The surface we are looking at belongs to an S-protein homolog from Vitis. It consists of an acidic loop and neighbouring beta strands that carry several hydrophobic and aromatic side chains, and it was covered by a minibinder of 77 residues.

Here is the target: MGGKSNPSMTNKVLLISFVMTLSHIPMLFANSLQGYKEQGGLIEWINPKRTVRIINEMGGRESIKVHCSSIDDDLGIHVLWPGQYFEWSFRIAMVDIIFFPTRFDCKFEWRQFRSEVRVVFNSVDIINRWACKFCPVKANRDGIYGLNVVKHWAKHTKA

And here is the starting binder: MRRRDRERVRIILERLRRNARGELVGRVILARRTKNGIPIRLDLGEYPAEELAAIRRDFSGEVLVDDVLEYLRERRQ

Predicted complex (target, then binder):
């Protein structure tokens, strides 16, 4: 251990082994018989395509500037006028759901120099039953809102 | 922004509907992918049916974002 307790090296080997193990789970199901015919359906059932949609619900003519990103992707800065939306779609990283969760953060800027940041998606929430397939987030004068697990609008708290 | 000037998008024209004023309108959606392949859609709002027809005639395939925005801005004059 290079004198620094080099846990990064041990963690990387563990992570690579974990990733390789988890990446074979869908393949194992496909090899188990007639799962081949339903391989696309089983993969979609286990790891569905998810969409986050950011919606400007301001009244009047007030735009909102939104900048969303993850550790790997910068989704760009977008100006949304009332009623407009910006969205993206993805699947979570099955092998990294616990150690490298799929997470998107968004910065919202209103014209009165108000700025807020929210974690609009985090795959860790699957463990807590809060993950969504369609994940709308709306911003209005009262704040930022998302759908809870019973599909009611609830005020979105910080990450 | 220089990055915005280089972005190429595909235009999606939603099915026409009648709004509260009885006008036939449709949404214009810009679709692109990030460098890592994440599909993105940006809603540009609703436009009259004749505008959608003009967009369908004047644009095909992937186009520059700024060209679409300039086209829509000019036709609002």
């Amino acid at each position: 251990m290079g004198g620094k307790s080099n846990p990064s090296m041990t963690n990387k080997v563990l992570l690579i082994s974990f990733v390789m193990t988890l990446s074979h789970i869908p393949m194992l199901f496909a090899n188990s018989l007639q799962g081949y015919k339903e391989q696309g359906g089983l993969i979609e059932w286990i790891n569905p395509k998810r969409t986050v949609r950011i919606i400007n619900e301001m009244g009047g003519r007030e735009s909102i500037k939104v900048h969303c990103s993850s550790i790997d992707d910068d989704l760009g800065i977008h100006v949304l006028w009332p009623g407009q939306y910006f969205e993206w779609s993805f699947r979570i990283a099955m092998v990294d759901i616990i150690f490298f969760p799929t997470r998107f953060d968004c910065k919202f800027e209103w014209r009165q120099f108000r700025s807020e940041v929210r974690v609009v998606f985090n795959s860790v929430d699957i463990i807590n039953r809060w993950a969504c397939k369609f994940c709308p987030v709306k911003a209005n004068r009262d704040g930022i809102y998302g759908l809870n697990v019973v599909k009611h609008w609830a005020k979105h708290t910080k990450a | 922004m220089r990055r915005r000037d280089r972005e190429r998008v595909r235009i999606i024209l939603e099915r026409l509907r009648r709004n509260a004023r009885g006008e036939l309108v449709g949404r214009v959606i810009l679709a692109r992918r990030t460098k890592n392949g994440i599909p993105i859609r940006l809603d540009l709002g609703e436009y009259p049916a004749e505008e959608l027809a003009a967009i369908r005639r004047d644009f095909s395939g992937e186009v520059l974002v700024d060209d679409v925005l300039e086209y829509l801005r000019e036709r609002r004059q």

Every structure and every shift in binding was predicted by computation, and none was checked by experiment.

At the start, the binder's fourth strand paired with a target strand: binder P39, R41 and D43 made backbone hydrogen bonds with target S89, E87 and Y85, respectively. Binder I38 and I40 lay against the hydrophobic patch around target L75, while binder R32 and N36 added hydrogen bonds nearby. A script made each mutant from the best design so far, which I will call the working design.

## Mutant 1: R3L/R41M

We begin with two arginines. Binder R3, in a loop, had no lasting contact with the target, while R41 paired with target E87 and rested against it. Together the changes were predicted to impair binding. The binder adopted a different pose, with L3 against target Q84 and M41 paired with target Y85. The strand pairing may have slipped, though we cannot blame either change alone.

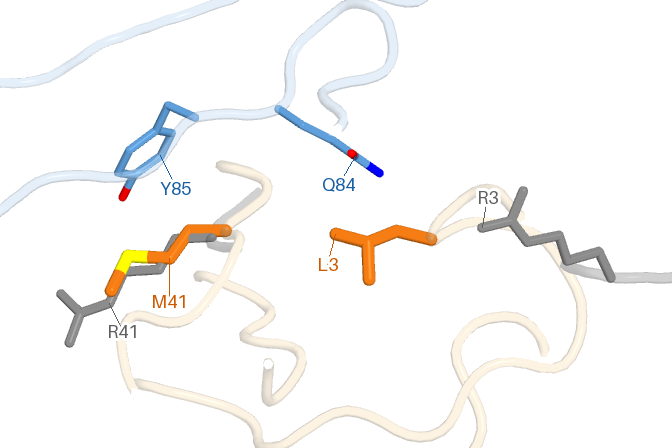
R3L/R41M near target Q84 and Y85, with the old binder overlaid on the new pose, old side chains in gray, new ones in orange and target residues in blue. Throughout, dashed lines are the polar contacts of just the one model drawn; the text goes by what most predictions agree on, which may be fewer bonds.

## Mutant 2: R41E

Here the partner of target E87 was changed alone, from positive to negative. The result was a large predicted loss. The pose again differed, and the backbone of E41 paired with target S89. Repulsion between the two glutamates probably disfavored the original alignment.

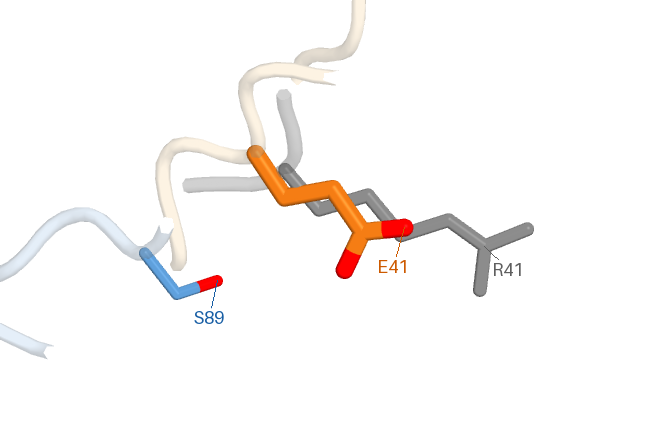
R41E beside target S89, with the old binder overlaid on the new pose.

## Mutant 3: L44N

Further along the fourth strand, binder L44 used its backbone to hydrogen bond with target Q84. Asparagine was predicted to be tolerated, and the working design stayed as it was. N44 only grazed Q84, which suggests that this end of the strand had some freedom.

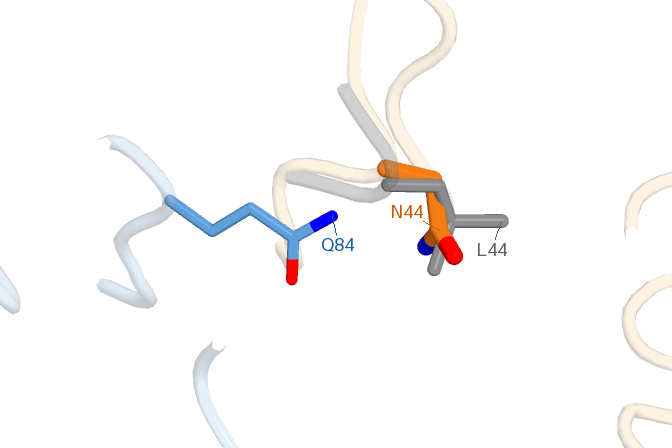
L44N beside target Q84.

## Mutant 4: R3K/R27G

Binder R3 had no regular partner, and R27, on the third strand, just brushed target G83. This pair was predicted to be severely damaging. The binder could not be placed reliably, so there were no contacts to interpret. Glycine may have destabilized the strand, but its effect was not separated from that of lysine.

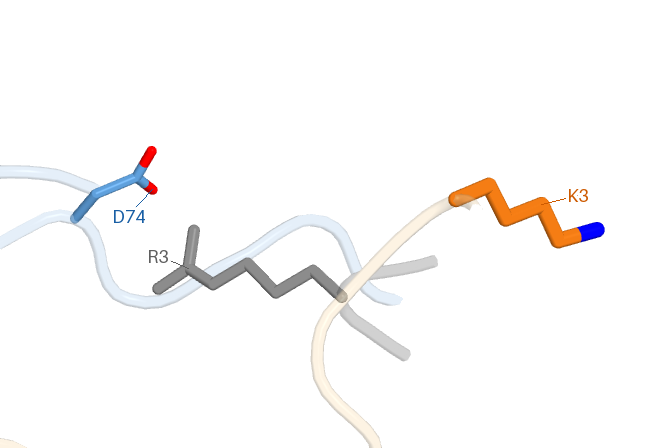
R3K near target D74, with the mutant overlaid on the earlier pose.

## Mutant 5: T34Y

Binder T34, also on the third strand, lightly touched target D73, D74 and L75. Tyrosine brought a large predicted loss, and no dependable pose emerged. A likely reading is that the aromatic ring was too bulky for the space beside the target's loop.

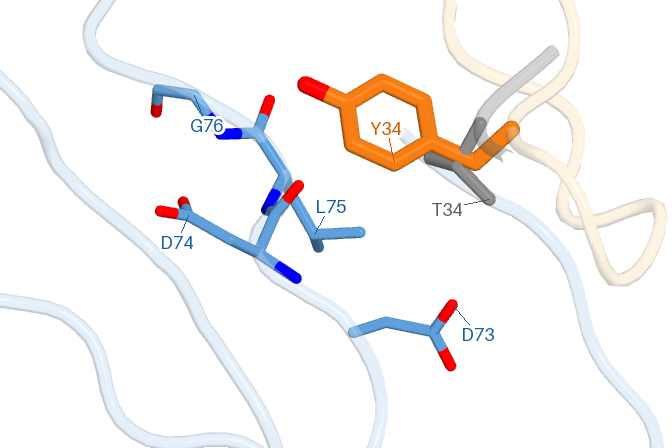
T34Y near target D73, D74, L75 and G76, with the mutant overlaid on the earlier pose.

## Mutant 6: R32H/R41N

From the third strand, binder R32 hydrogen bonded to the backbone of target L75, while R41 faced target E87. Replacing both was predicted to impair binding. N41 kept the backbone pairing and added a hydrogen bond to E87, but H32 had no lasting contact. Histidine was probably too short to reach, although losing the positive charge at position 41 may also have mattered.

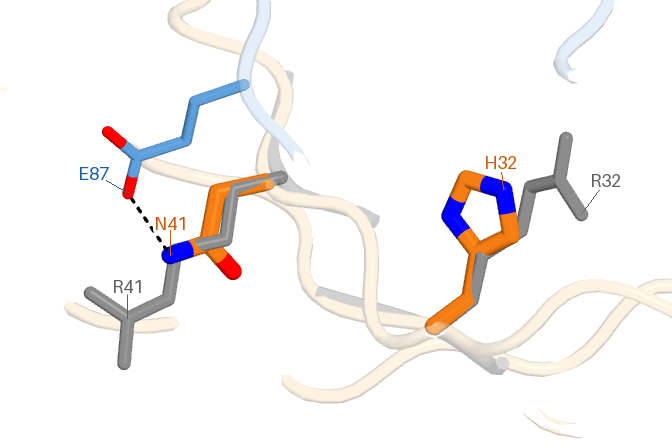
R32H/R41N with target E87, the old binder overlaid on the new pose.

## Mutant 7: N36Q/I40L

Binder N36, in a loop, hydrogen bonded to target D73 and the backbone of D72, and binder I40 lay against target L75 and F86. These chemically conservative changes were predicted to be strongly damaging. Q36 still touched D73 but lost the hydrogen bonds, while L40 added contact with target W88. Elsewhere, binder R32 let go of target L75, and binder D43 of target Q84. The polar network seems to have depended on precise geometry, which either change could have disturbed.

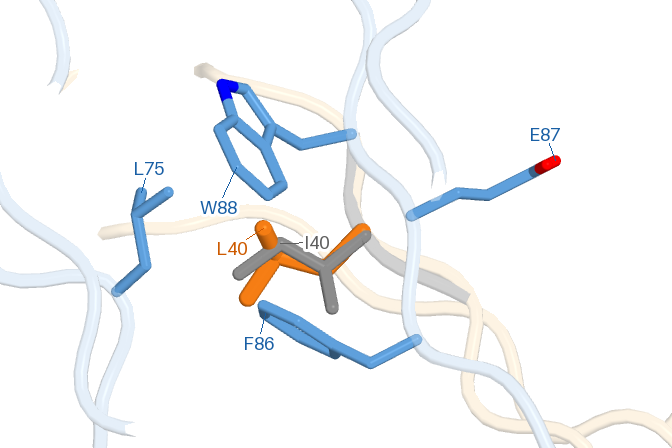
I40L among target L75, F86, E87 and W88.

## Mutant 8: R41P

Now back to binder R41 and its backbone pairing with target E87. Proline was predicted to impair binding greatly, and the binder had no reliable placement. Proline lacks the amide hydrogen used in strand pairing and restricts the backbone, so it probably broke the pairing at its centre.

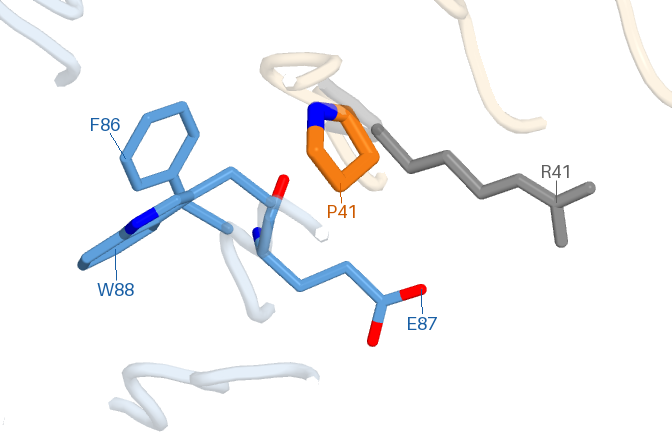
R41P near target F86, E87 and W88, with the mutant overlaid on the earlier pose.

## Mutant 9: D43A

Binder D43 paired with the backbone of target Y85 and leaned on both Q84 and Y85. Alanine was predicted to be advantageous, and this mutant became the working design. A43 retained the pairing and the contact with Y85, and binder R27 now also met that tyrosine. Perhaps a small nonpolar group suited the aromatic neighbour better than a carboxylate, which is costly to shield from water.

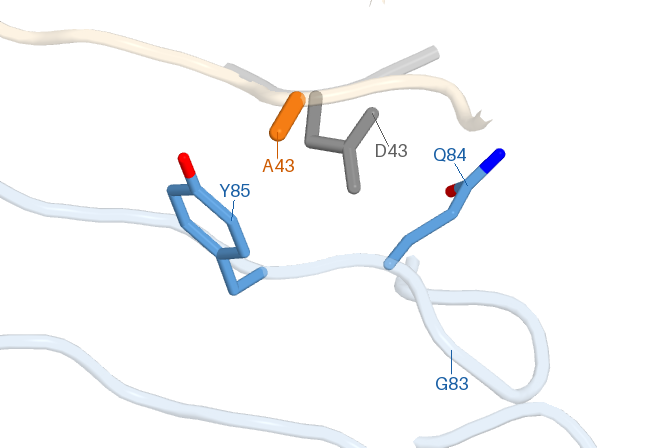
D43A beside target G83, Q84 and Y85.

## Mutant 10: R41K/L42F

Binder R41 rested against target E87, and its neighbour L42 made only glancing contact with target L80 and Y85. The pair was predicted to be tolerated, but was not carried forward. K41 kept just the backbone pairing, while F42 settled against target H78, L80, Q84 and F86. Either both changes were nearly neutral, or their effects cancelled.

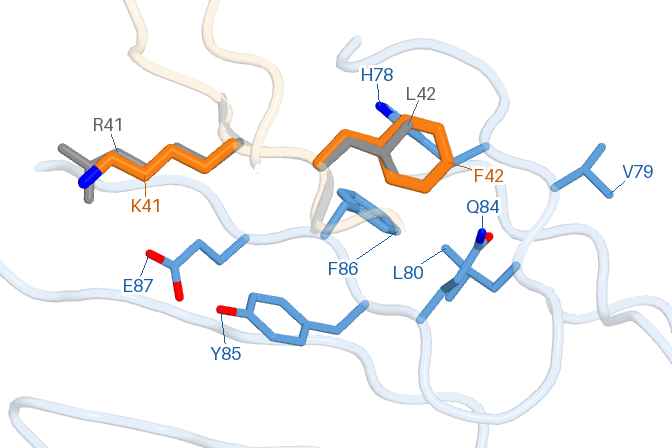
R41K/L42F with target H78, L80, Q84, F86 and E87.

## Mutant 11: I40V/L44Y

Binder I40 covered target L75 and F86, and the backbone of L44 bonded to target Q84. The outcome was a large predicted loss. V40 only skimmed the hydrophobic patch, and Y44 touched Q84 without the hydrogen bond, although binder T34 gained one to target D73. Valine may have left the patch underfilled, but the tyrosine could share the blame.

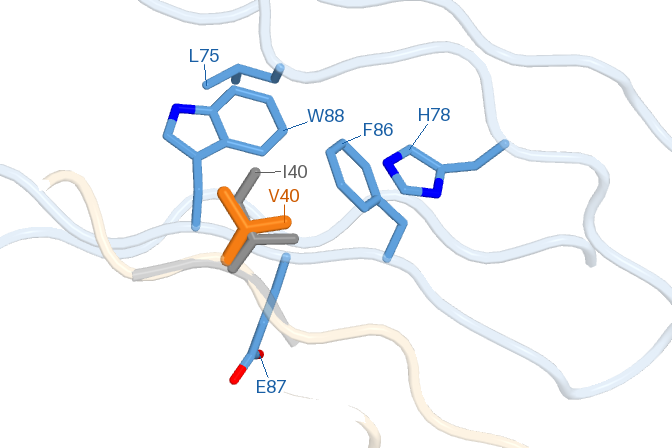
I40V facing target L75, H78, F86, E87 and W88.

## Mutant 12: L42F

This time binder L42, with its faint contact to target L80 and Y85, was changed alone. Predicted binding was essentially unchanged, and leucine stayed. The ring met target H78, L80 and F86, so extra contact did not translate into a gain. This also suggests that the lysine in mutant 10, which preserved the positive charge, had cost little.

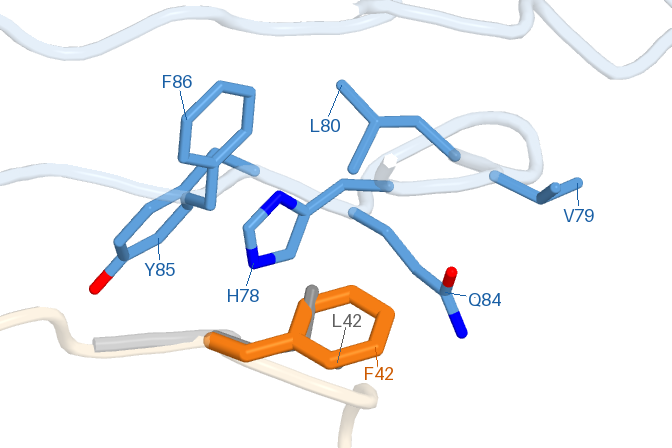
L42F among target H78, L80 and F86.

## Mutant 13: T34D/L42W

In the working design, binder T34 now rested on target L75, while L42 still just grazed target L80 and Y85. The combination was predicted to be tolerated and was not kept. W42 contacted target H78, D34 sat near the like charge of target D73, and binder I38 lost touch with L75. The larger ring may have offset some repulsion, but the contacts did not settle that.

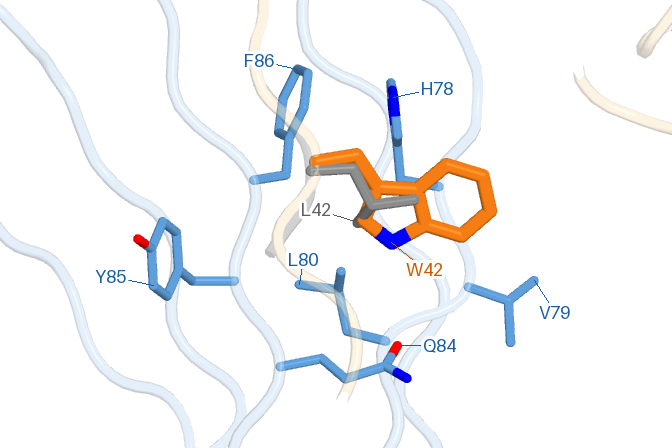
L42W near target H78, L80, Y85 and F86.

## Mutant 14: E7R

Binder E7 sat in a loop with no consistent target contact. Reversing its charge gave a predicted gain, and E7R joined D43A in the working design. R7 hydrogen bonded to the backbone of target I77, although binder R41 stopped resting against target E87. The long side chain probably supplied an extra anchor, and removing a negative charge may also have suited this acidic surface.

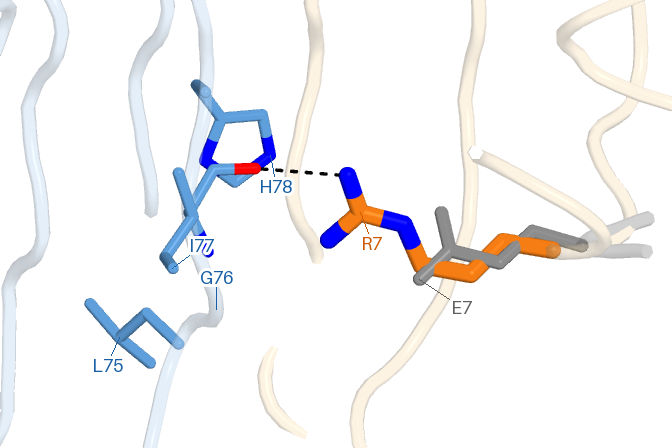
E7R beside target L75, G76, I77 and H78.

## Mutant 15: R32L

Next, binder R32, the donor to the backbone of target L75, was changed by itself. Leucine was predicted to be severely damaging. L32 made no lasting contact, binder R7 lost its bond to target I77, and binder I38 left target F104. New contacts from binder R27 to target G83 and from R41 to E87 did not compensate. As with histidine earlier, the bond to L75 vanished, and it may have been steadying this whole side of the interface.

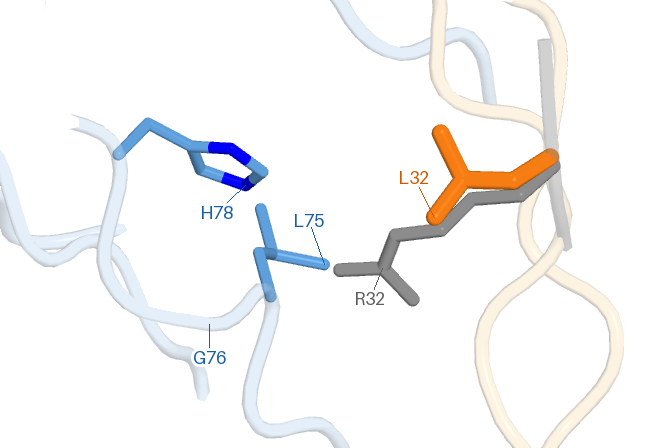
R32L near target L75, G76 and H78.

## Mutant 16: I38E

Binder I38, on the fourth strand, nestled among target D73, L75, W88 and F104. Glutamate produced a large predicted loss. The pose shifted, E38 lay against target F90 instead, and binder T34 came away from target L75. A charged group was probably a poor match for a largely hydrophobic site bordered by an aspartate.

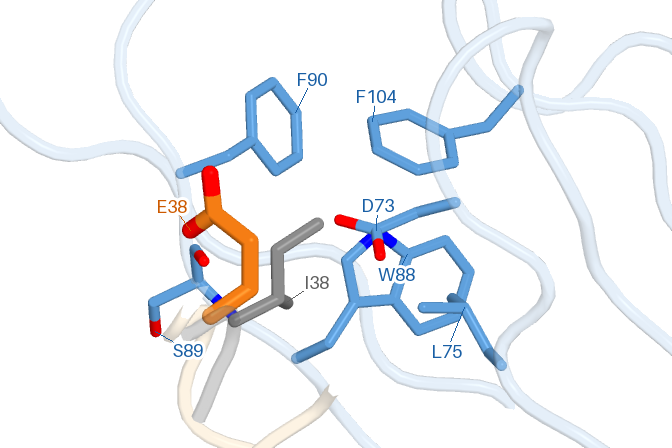
I38E with target D73, L75, W88, F90 and F104.

## Mutant 17: R27D/L69I

Binder R27 lay against target Y85, while L69, in the second helix, had no persistent target contact. The pair was predicted to improve binding and entered the working design. Neither new residue engaged the target steadily, but binder R41 regained its packing against target E87 and formed a salt bridge with it. The benefit was presumably indirect, and we cannot assign it to either change.

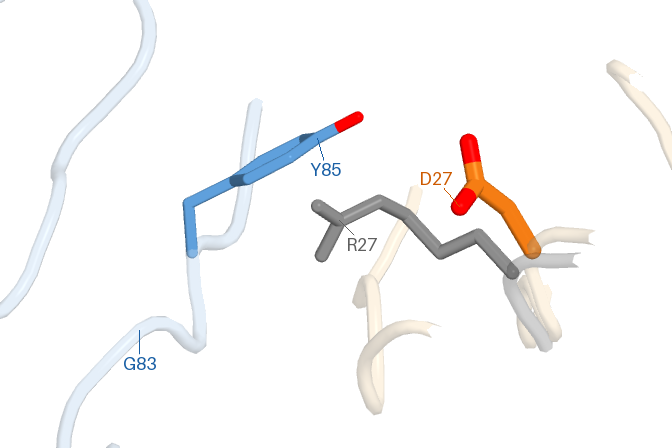
R27D near target G83 and Y85.

## What the target asked of a binder

That last mutant, carrying E7R/R27D/D43A/L69I, was the best overall, with a confidently modelled interface and a large predicted gain over the start.

Here is its sequence: MRRRDRRRVRIILERLRRNARGELVGDVILARRTKNGIPIRLALGEYPAEELAAIRRDFSGEVLVDDVIEYLRERRQ

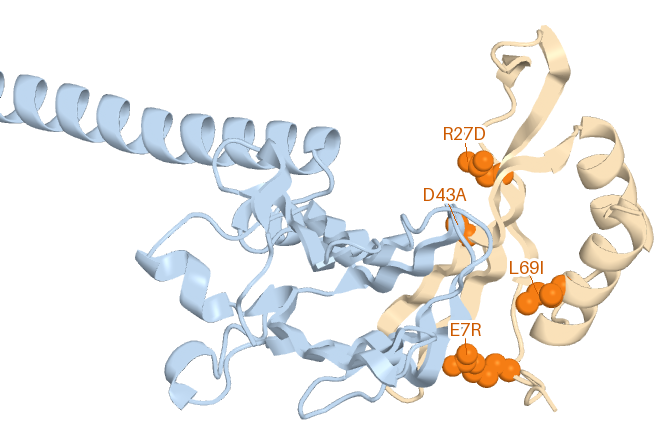
The final complex, with the target in pale blue, the binder in pale orange and the side chains that differ from the start as orange spheres.

So what should we take away? The predictions favored a binder strand whose positions 39, 41 and 43 paired with target S89, E87 and Y85. Along it, they favored isoleucine at 38 and 40 for the patch around target L75, a positive side chain at 41 opposite E87, and a small alanine at 43. Around that strand, they favored arginines at binder 7 and 32 reaching the backbone of target I77 and L75, a compact residue at 34, and asparagine at 36 for the acidic loop. The evidence for 36 and 40 came only from paired changes, as did that for aspartate at 27 and isoleucine at 69.

Larger rings at binder 42 offered no predicted benefit. The changes to avoid, by these predictions, were glutamate at 38 or 41, proline in the middle of the paired strand, a bulky ring at 34, and a side chain at 32 that could not bond to the target's backbone.